The binder covered a surface of a bacterial DUF6036 domain-containing protein made up of a helical patch, the loop that follows it and the edge of a neighbouring strand. The structures and binding outcomes described here were all computed by a predictive model, and none was measured.

Target sequence: MLDYLAIFKELNRKKIKYVVVGGMAVNFHGVPRATYDIDLLLYLEDKNLDKFLSLVKGWGFKPRVPVDIMDFAHKEKREDWIKHKNMKAFNLVNPDWAIREIDIIIDAPVNYRKAINSAKHIRLYAVDIPTISIADLILMKSQSNRKQDRDDIRHLKKILK

Starting minibinder, 63 residues: LFLVITTEKGNTVATPFSLEDKEQFELDFNAQVKALVEEEGYTEEEAKKAVKKRVEEARKFLQ

Structure prediction before any mutation:
Amino acid sequence: MLDYLAIFKELNRKKIKYVVVGGMAVNFHGVPRATYDIDLLLYLEDKNLDKFLSLVKGWGFKPRVPVDIMDFAHKEKREDWIKHKNMKAFNLVNPDWAIREIDIIIDAPVNYRKAINSAKHIRLYAVDIPTISIADLILMKSQSNRKQDRDDIRHLKKILK
Amino acid sequence: LFLVITTEKGNTVATPFSLEDKEQFELDFNAQVKALVEEEGYTEEEAKKAVKKRVEEARKFLQ
């Protein structure tokens, strides 16, 4: 069993700037659903990414694409990948853990700075987890045609009332 | 899945929660009750009631 607590504890201890998005954020807003992956909006800045990538590399996470994981921390390389590889997310996988994927979201209508200003702070036991607002989460999911994303939007709109 | 409870103080508390495995369910139930008592000022009775309610809501939702 992957220990979600340990992951978020270490993110916070290292002062890594992140906001939880995706299916886990839907669940944290009170919509019961299965959630396996961790989707993050990180502050896309070289020092912040260096801290995050060093941490997850140490846990055995590797990029799904065949690149050096630490290259994503370098602005020029990161921007080249986004533009020329049409990369929407940087997918990190670890087959040895129950959470087999951590995704850094790149192509989104909100960035870390916008998301953190309206973030809802969820407590996983005593650990504070900044979670994307319902409004911003709906905005992010609105770019998708997937049934799960439409279902998530429907449920999230009910919570806003 | 995470079982999520919004407390009377307005805090939102989440814990990992298995609804299907009987042994893990008991562990998760007790852990969330303990967290509410220790961190949010619930009595044990209040915490159990809150957790039971959310479990019932989650099960109904997932049907």

In the starting complex, Phe2 on the binder's first strand lay among target Tyr4, Met24, Asn27, Phe28, Thr35 and Leu124. The second strand paired with the target backbone at Arg123, and the second helix crossed the target loop at Pro32. Each design was made by mutating the best binder so far, called the parent, and was compared with it.

The mutation F2I greatly reduced predicted binding. The binder could no longer be placed reliably, so the contacts of Ile2 were unknown. A smaller, branched side chain probably could not fill the largely hydrophobic pocket that the phenyl ring had occupied.

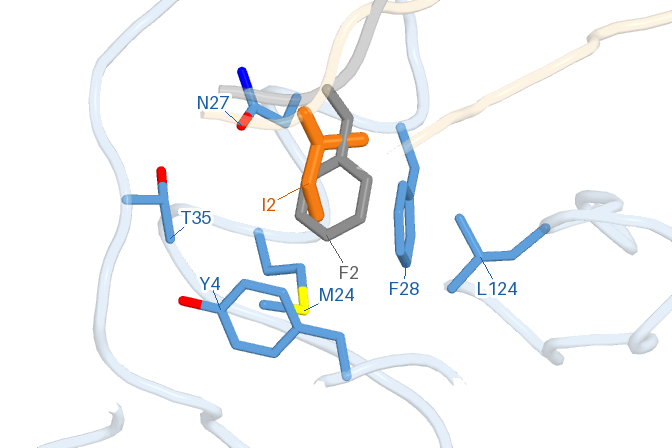
F2I is shown among target Tyr4, Met24, Asn27, Phe28, Thr35 and Leu124, with the old side chain gray, the new one orange and target residues blue. Dashes in these pictures mark polar contacts in a single prediction; the description keeps to bonds found in a majority of the models.

With L1Y/T12W/A58M/F61V, predicted binding was also sharply reduced, and no dependable complex emerged. In the parent, Leu1, Ala58 and Phe61 had surrounded target Pro32, while Thr12 had touched target Ile122 and hydrogen-bonded to Lys120. The loss could not be assigned to any one mutation.

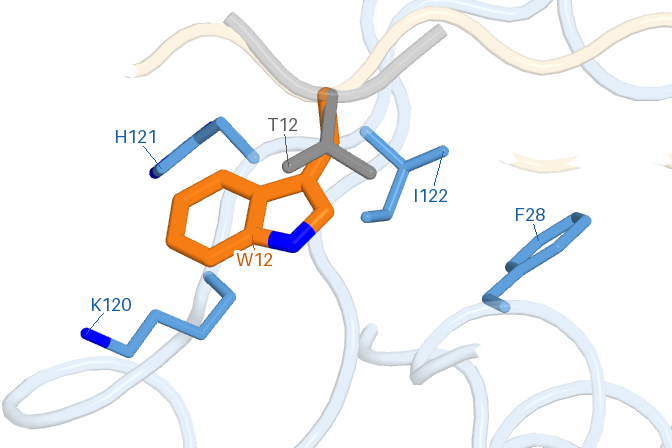
T12W is shown beside target Phe28, Lys120, His121 and Ile122.

F2M/N11H/E40L/F61L strongly reduced predicted binding and left the binder's position uncertain. It removed two aromatic rings from the interface, along with the charge through which binder Glu40 had formed a salt bridge to target Arg123. Binder Asn11 had only grazed that arginine. The separate effects could not be distinguished.

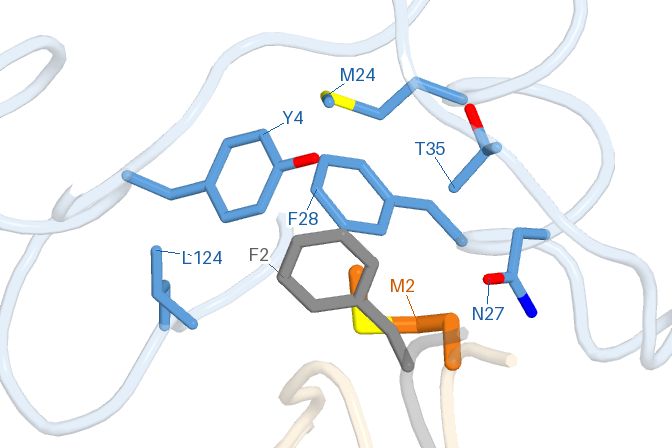
F2M, laid onto the parent's pose, is shown among target Tyr4, Met24, Asn27, Phe28, Thr35 and Leu124.

Predicted binding was reduced by F2W, again without a reliable placement. The loss was smaller than with isoleucine, suggesting that the pocket preferred an aromatic ring but suited phenylalanine better than the bulkier tryptophan.

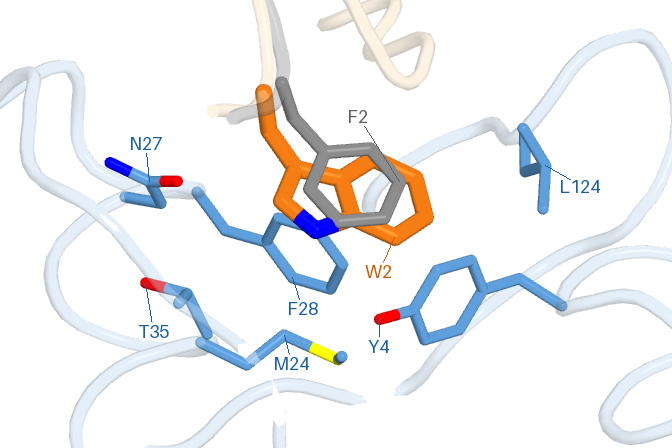
F2W is shown among target Tyr4, Met24, Asn27, Phe28, Thr35 and Leu124.

E39H left predicted binding essentially unchanged. On the binder's first helix, histidine rested against target Ala126 as glutamate had, so this contact apparently needed no negative charge. Binder Asn11 gained contact with target Arg123, and binder Ala14 a backbone hydrogen bond to target Tyr125, without evident benefit. The mutation was not kept.

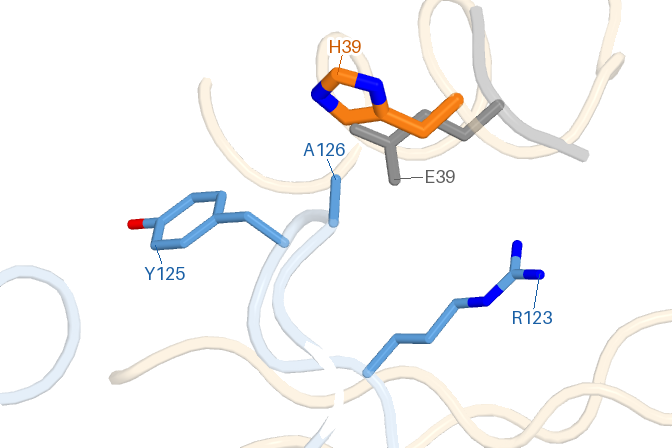
E39H is shown near target Arg123, Tyr125 and Ala126.

On its own, F61V reduced predicted binding. Phe61 had reached from the binder's second helix to target Val31, Pro32 and His155, whereas valine met only Pro32 and was probably too short to span the patch. Binder Phe2 also lost contact with target Thr35.

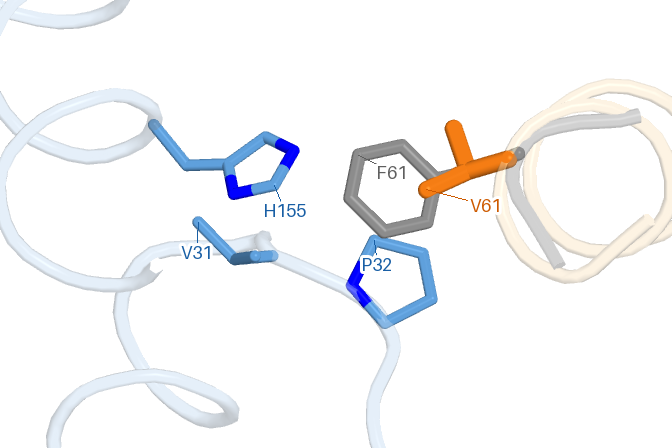
F61V is shown with target Val31, Pro32 and His155.

After A14G, predicted binding was greatly reduced, and the binding mode became uncertain. On the binder's second strand, Ala14 had set its methyl group against target Phe28 and hydrogen-bonded through its backbone to target Arg123. Glycine lacks that methyl and is more flexible, which may have weakened both the packing and the strand pairing.

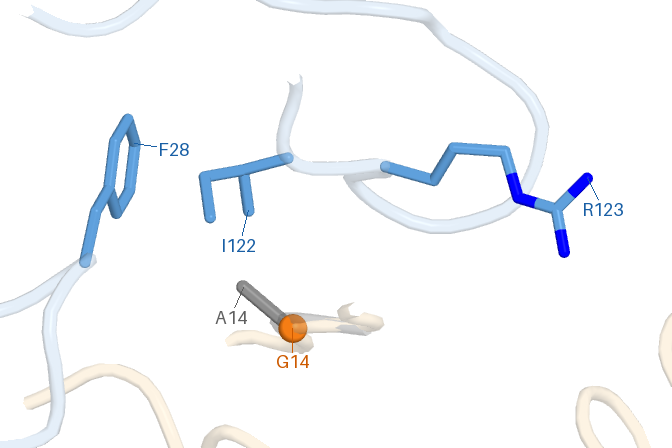
A14G is shown beside target Phe28, Ile122 and Arg123.

Predicted binding stayed about the same with F61H, and the parent was retained. Histidine lost contact with target Val31 but, unlike valine, still met both Pro32 and His155. A flat ring bridging those two target residues appeared sufficient, even a polar one.

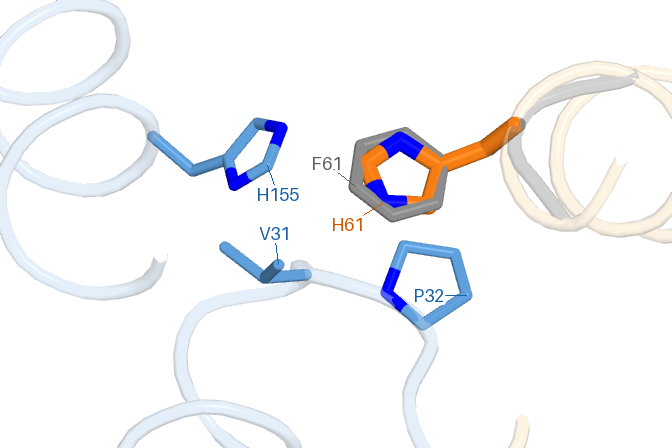
F61H is shown with target Val31, Pro32 and His155.

The L62V design had reduced predicted binding. Leu62, near the end of the binder's second helix, had leaned on target Pro32, and the shorter valine scarcely reached it. Poorer hydrophobic cover of the proline ring was the likely cause.

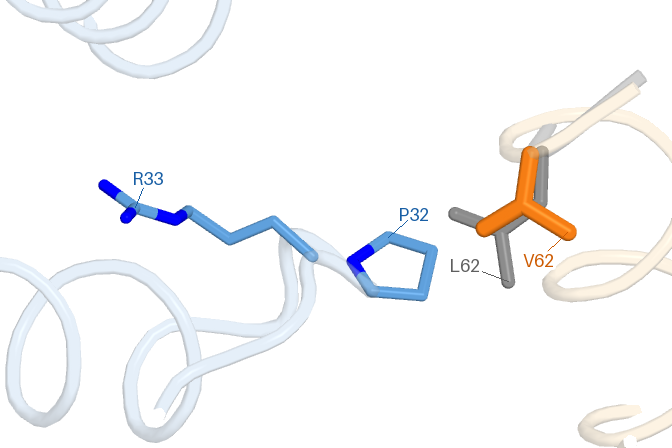
L62V is shown near target Pro32 and Arg33.

T15M improved predicted binding, and this design replaced the starting one as the parent. Thr15 on the binder's second strand had touched target Tyr125, but methionine made no persistent contact with the target. Binder Asn11 gained contact with target Arg123, while binder Arg54 lost its hydrogen bond to the backbone of target Gly30. These changes did not explain the gain.

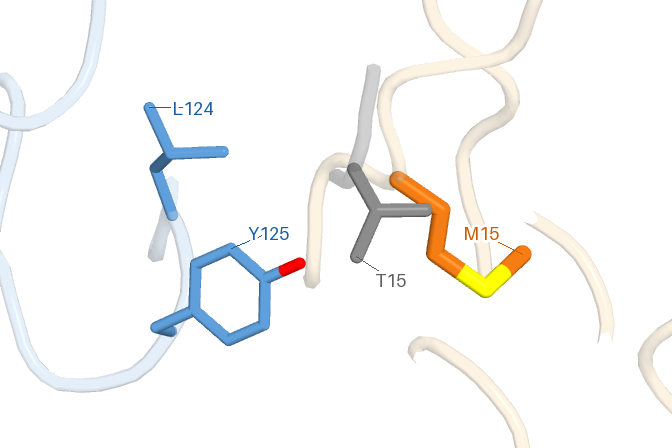
T15M is shown beside target Leu124 and Tyr125.

Predicted binding was further improved by L1M/T12A/M15T/A58V, which became the parent and undid the preceding mutation. The restored Thr15 met target Tyr125 again. Binder Met1 and Val58 both lay against target Pro32, although position 1 lost a contact with target Arg33. Binder Ala12 gave up threonine's contacts with target Lys120 and Ile122 but kept the backbone bond to Arg123. Elsewhere, binder Arg54 regained its bond to target Gly30, while binder Asn11 and Phe61 drew away from target Arg123 and Val31, respectively. Valine may have fitted the proline more snugly than alanine, but no design isolated that effect.

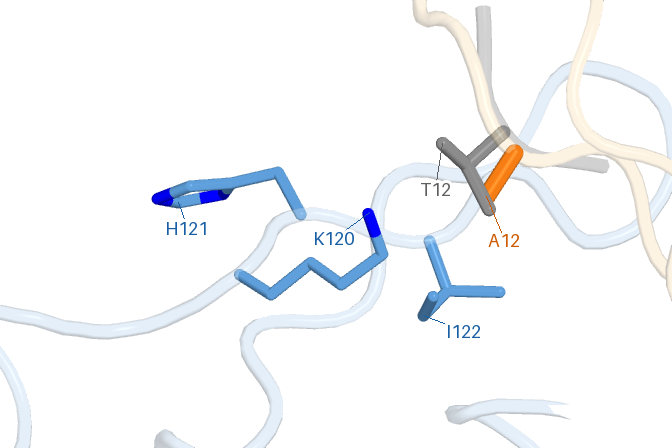
T12A is shown beside target Lys120, His121 and Ile122.

In this new parent, F61D reduced predicted binding. Aspartate lost the ring's contact with target His155 and only brushed Pro32, consistent with a short, charged side chain being a poor partner for the nonpolar proline. A new hydrogen bond from binder Glu39 to the backbone of target Ala126 did not compensate.

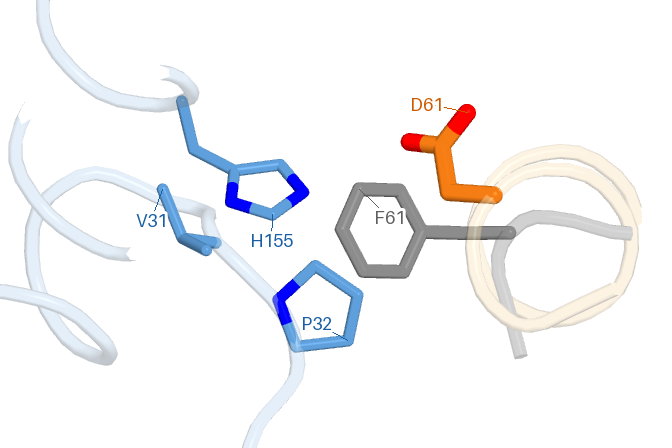
F61D is shown with target Val31, Pro32 and His155.

For F2I/A12N/E26D/F61Y, predicted binding was reduced. Binder Ile2 still touched target Tyr4 and Phe28 and gained packing and a backbone hydrogen bond with Tyr36, but it lost Met24 and Leu124. Binder Asn12 reached target Lys120 and Ile122 and hydrogen-bonded to the Phe28 backbone, and binder Tyr61 added contact with target Val31 and a hydrogen bond to His155. Binder position 26 stayed clear of the interface, while Ala14 shifted from target Phe28 to Leu124. Given the earlier result for F2I alone, losing that ring plausibly outweighed the added bonds.

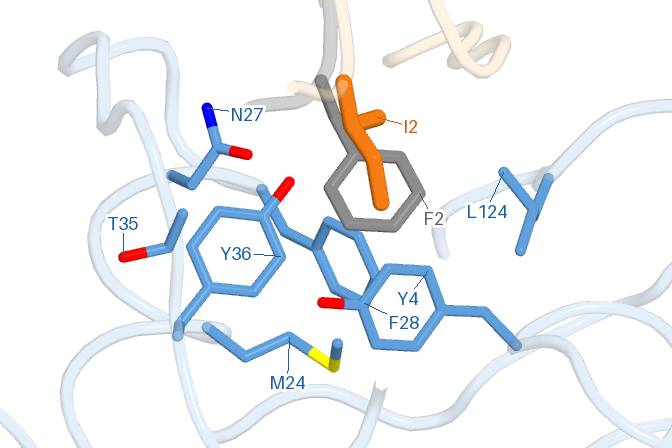
F2I is shown among target Tyr4, Met24, Asn27, Phe28, Thr35, Tyr36 and Leu124.

S18D made no appreciable difference to predicted binding and was not carried forward. Neither serine nor aspartate in this binder loop engaged the target consistently, which probably explained the tolerance of a new charge. Binder Met1 picked up a contact with target Arg33.

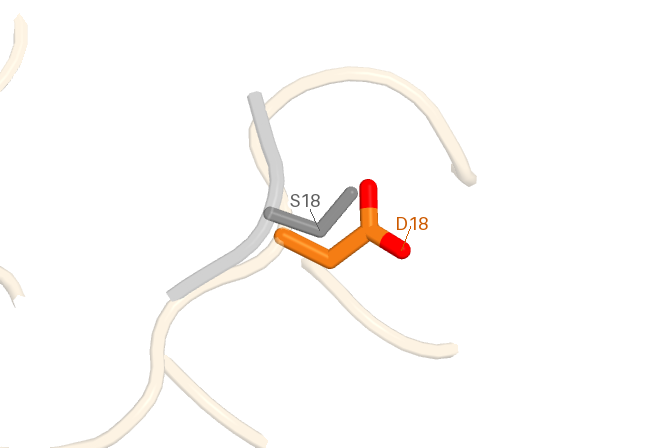
S18D is shown with no target residue near enough to be drawn.

With F61W, predicted binding was effectively unchanged, so phenylalanine stayed. Tryptophan preserved the contacts with target Pro32 and His155 and added Val31. As with histidine, the result suggested that bridging the first two mattered more than touching Val31.

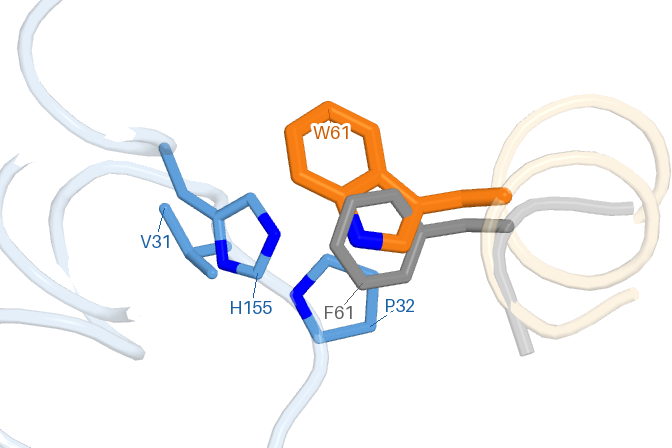
F61W is shown with target Val31, Pro32 and His155.

A35V gave improved predicted binding and was adopted into the parent. Ala35 on the binder's first helix had made only marginal contact with target Tyr125, whereas valine settled against it. No other contact changed, so the two extra methyl groups probably helped by filling a gap beside the aromatic ring.

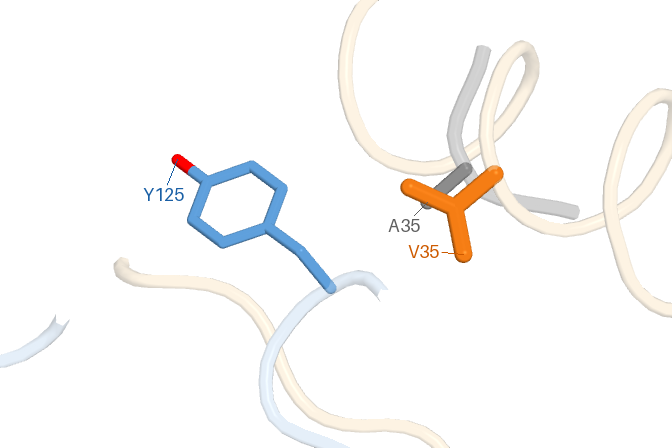
A35V is shown next to target Tyr125.

Predicted binding was severely reduced by F2N/T15L/V58M/F61Q, and no trustworthy arrangement of the complex resulted. Polar amides replaced the rings that had filled the pocket at target Phe28 and bridged target Pro32 and His155, a plausible cause of the loss. Binder Thr15 and Val58 had touched target Tyr125 and Pro32, respectively, so their replacement may also have contributed.

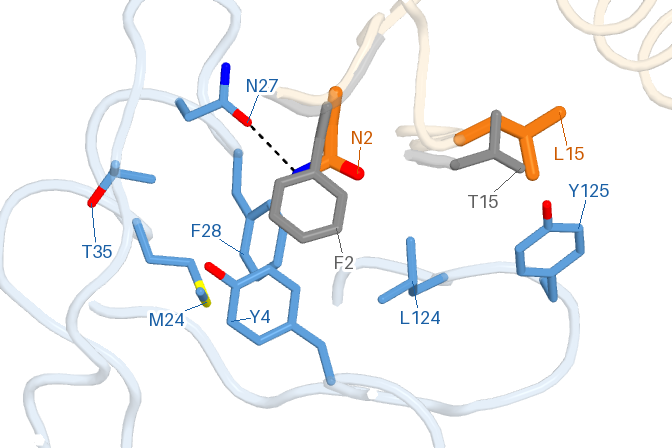
F2N and T15L are shown with target Tyr4, Met24, Asn27, Phe28, Thr35, Leu124 and Tyr125.

The best design overall was the one produced by A35V. It differed from the start by L1M/T12A/A35V/A58V, had a confidently modelled interface and showed greatly improved predicted binding over the starting binder.

Final sequence: MFLVITTEKGNAVATPFSLEDKEQFELDFNAQVKVLVEEEGYTEEEAKKAVKKRVEEVRKFLQ

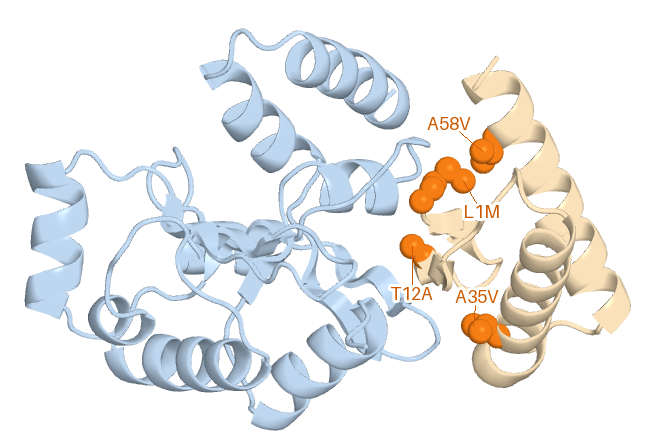
The whole final complex is shown with the target pale blue, the binder pale orange and the side chains that differ from the start as orange spheres.

Taken together, the predictions favored phenylalanine at binder position 2, in the pocket formed by target Tyr4, Met24, Asn27, Phe28 and Leu124. They favored alanine over glycine at binder position 14, where the methyl group met target Phe28 and the backbone paired with Arg123 and Tyr125. Alanine also sufficed at binder position 12, which contributed through its backbone. Target Tyr125 was better served by valine than by alanine at binder position 35. Around target Pro32, the preferred binder had leucine at position 62 and a ring at 61 that also reached target His155, with phenylalanine, histidine and tryptophan performing comparably. Binder Met1 and Val58 completed that cluster, and Glu40 and Arg54 supplied polar links to target Arg123 and Gly30, although none of these four was tested alone.

The predictions argued against isoleucine or tryptophan at binder position 2, glycine at 14, short side chains such as valine or aspartate at 61, and shortening Leu62. Extra hydrogen bonds did not rescue designs that had given up an aromatic ring at position 2 or 61.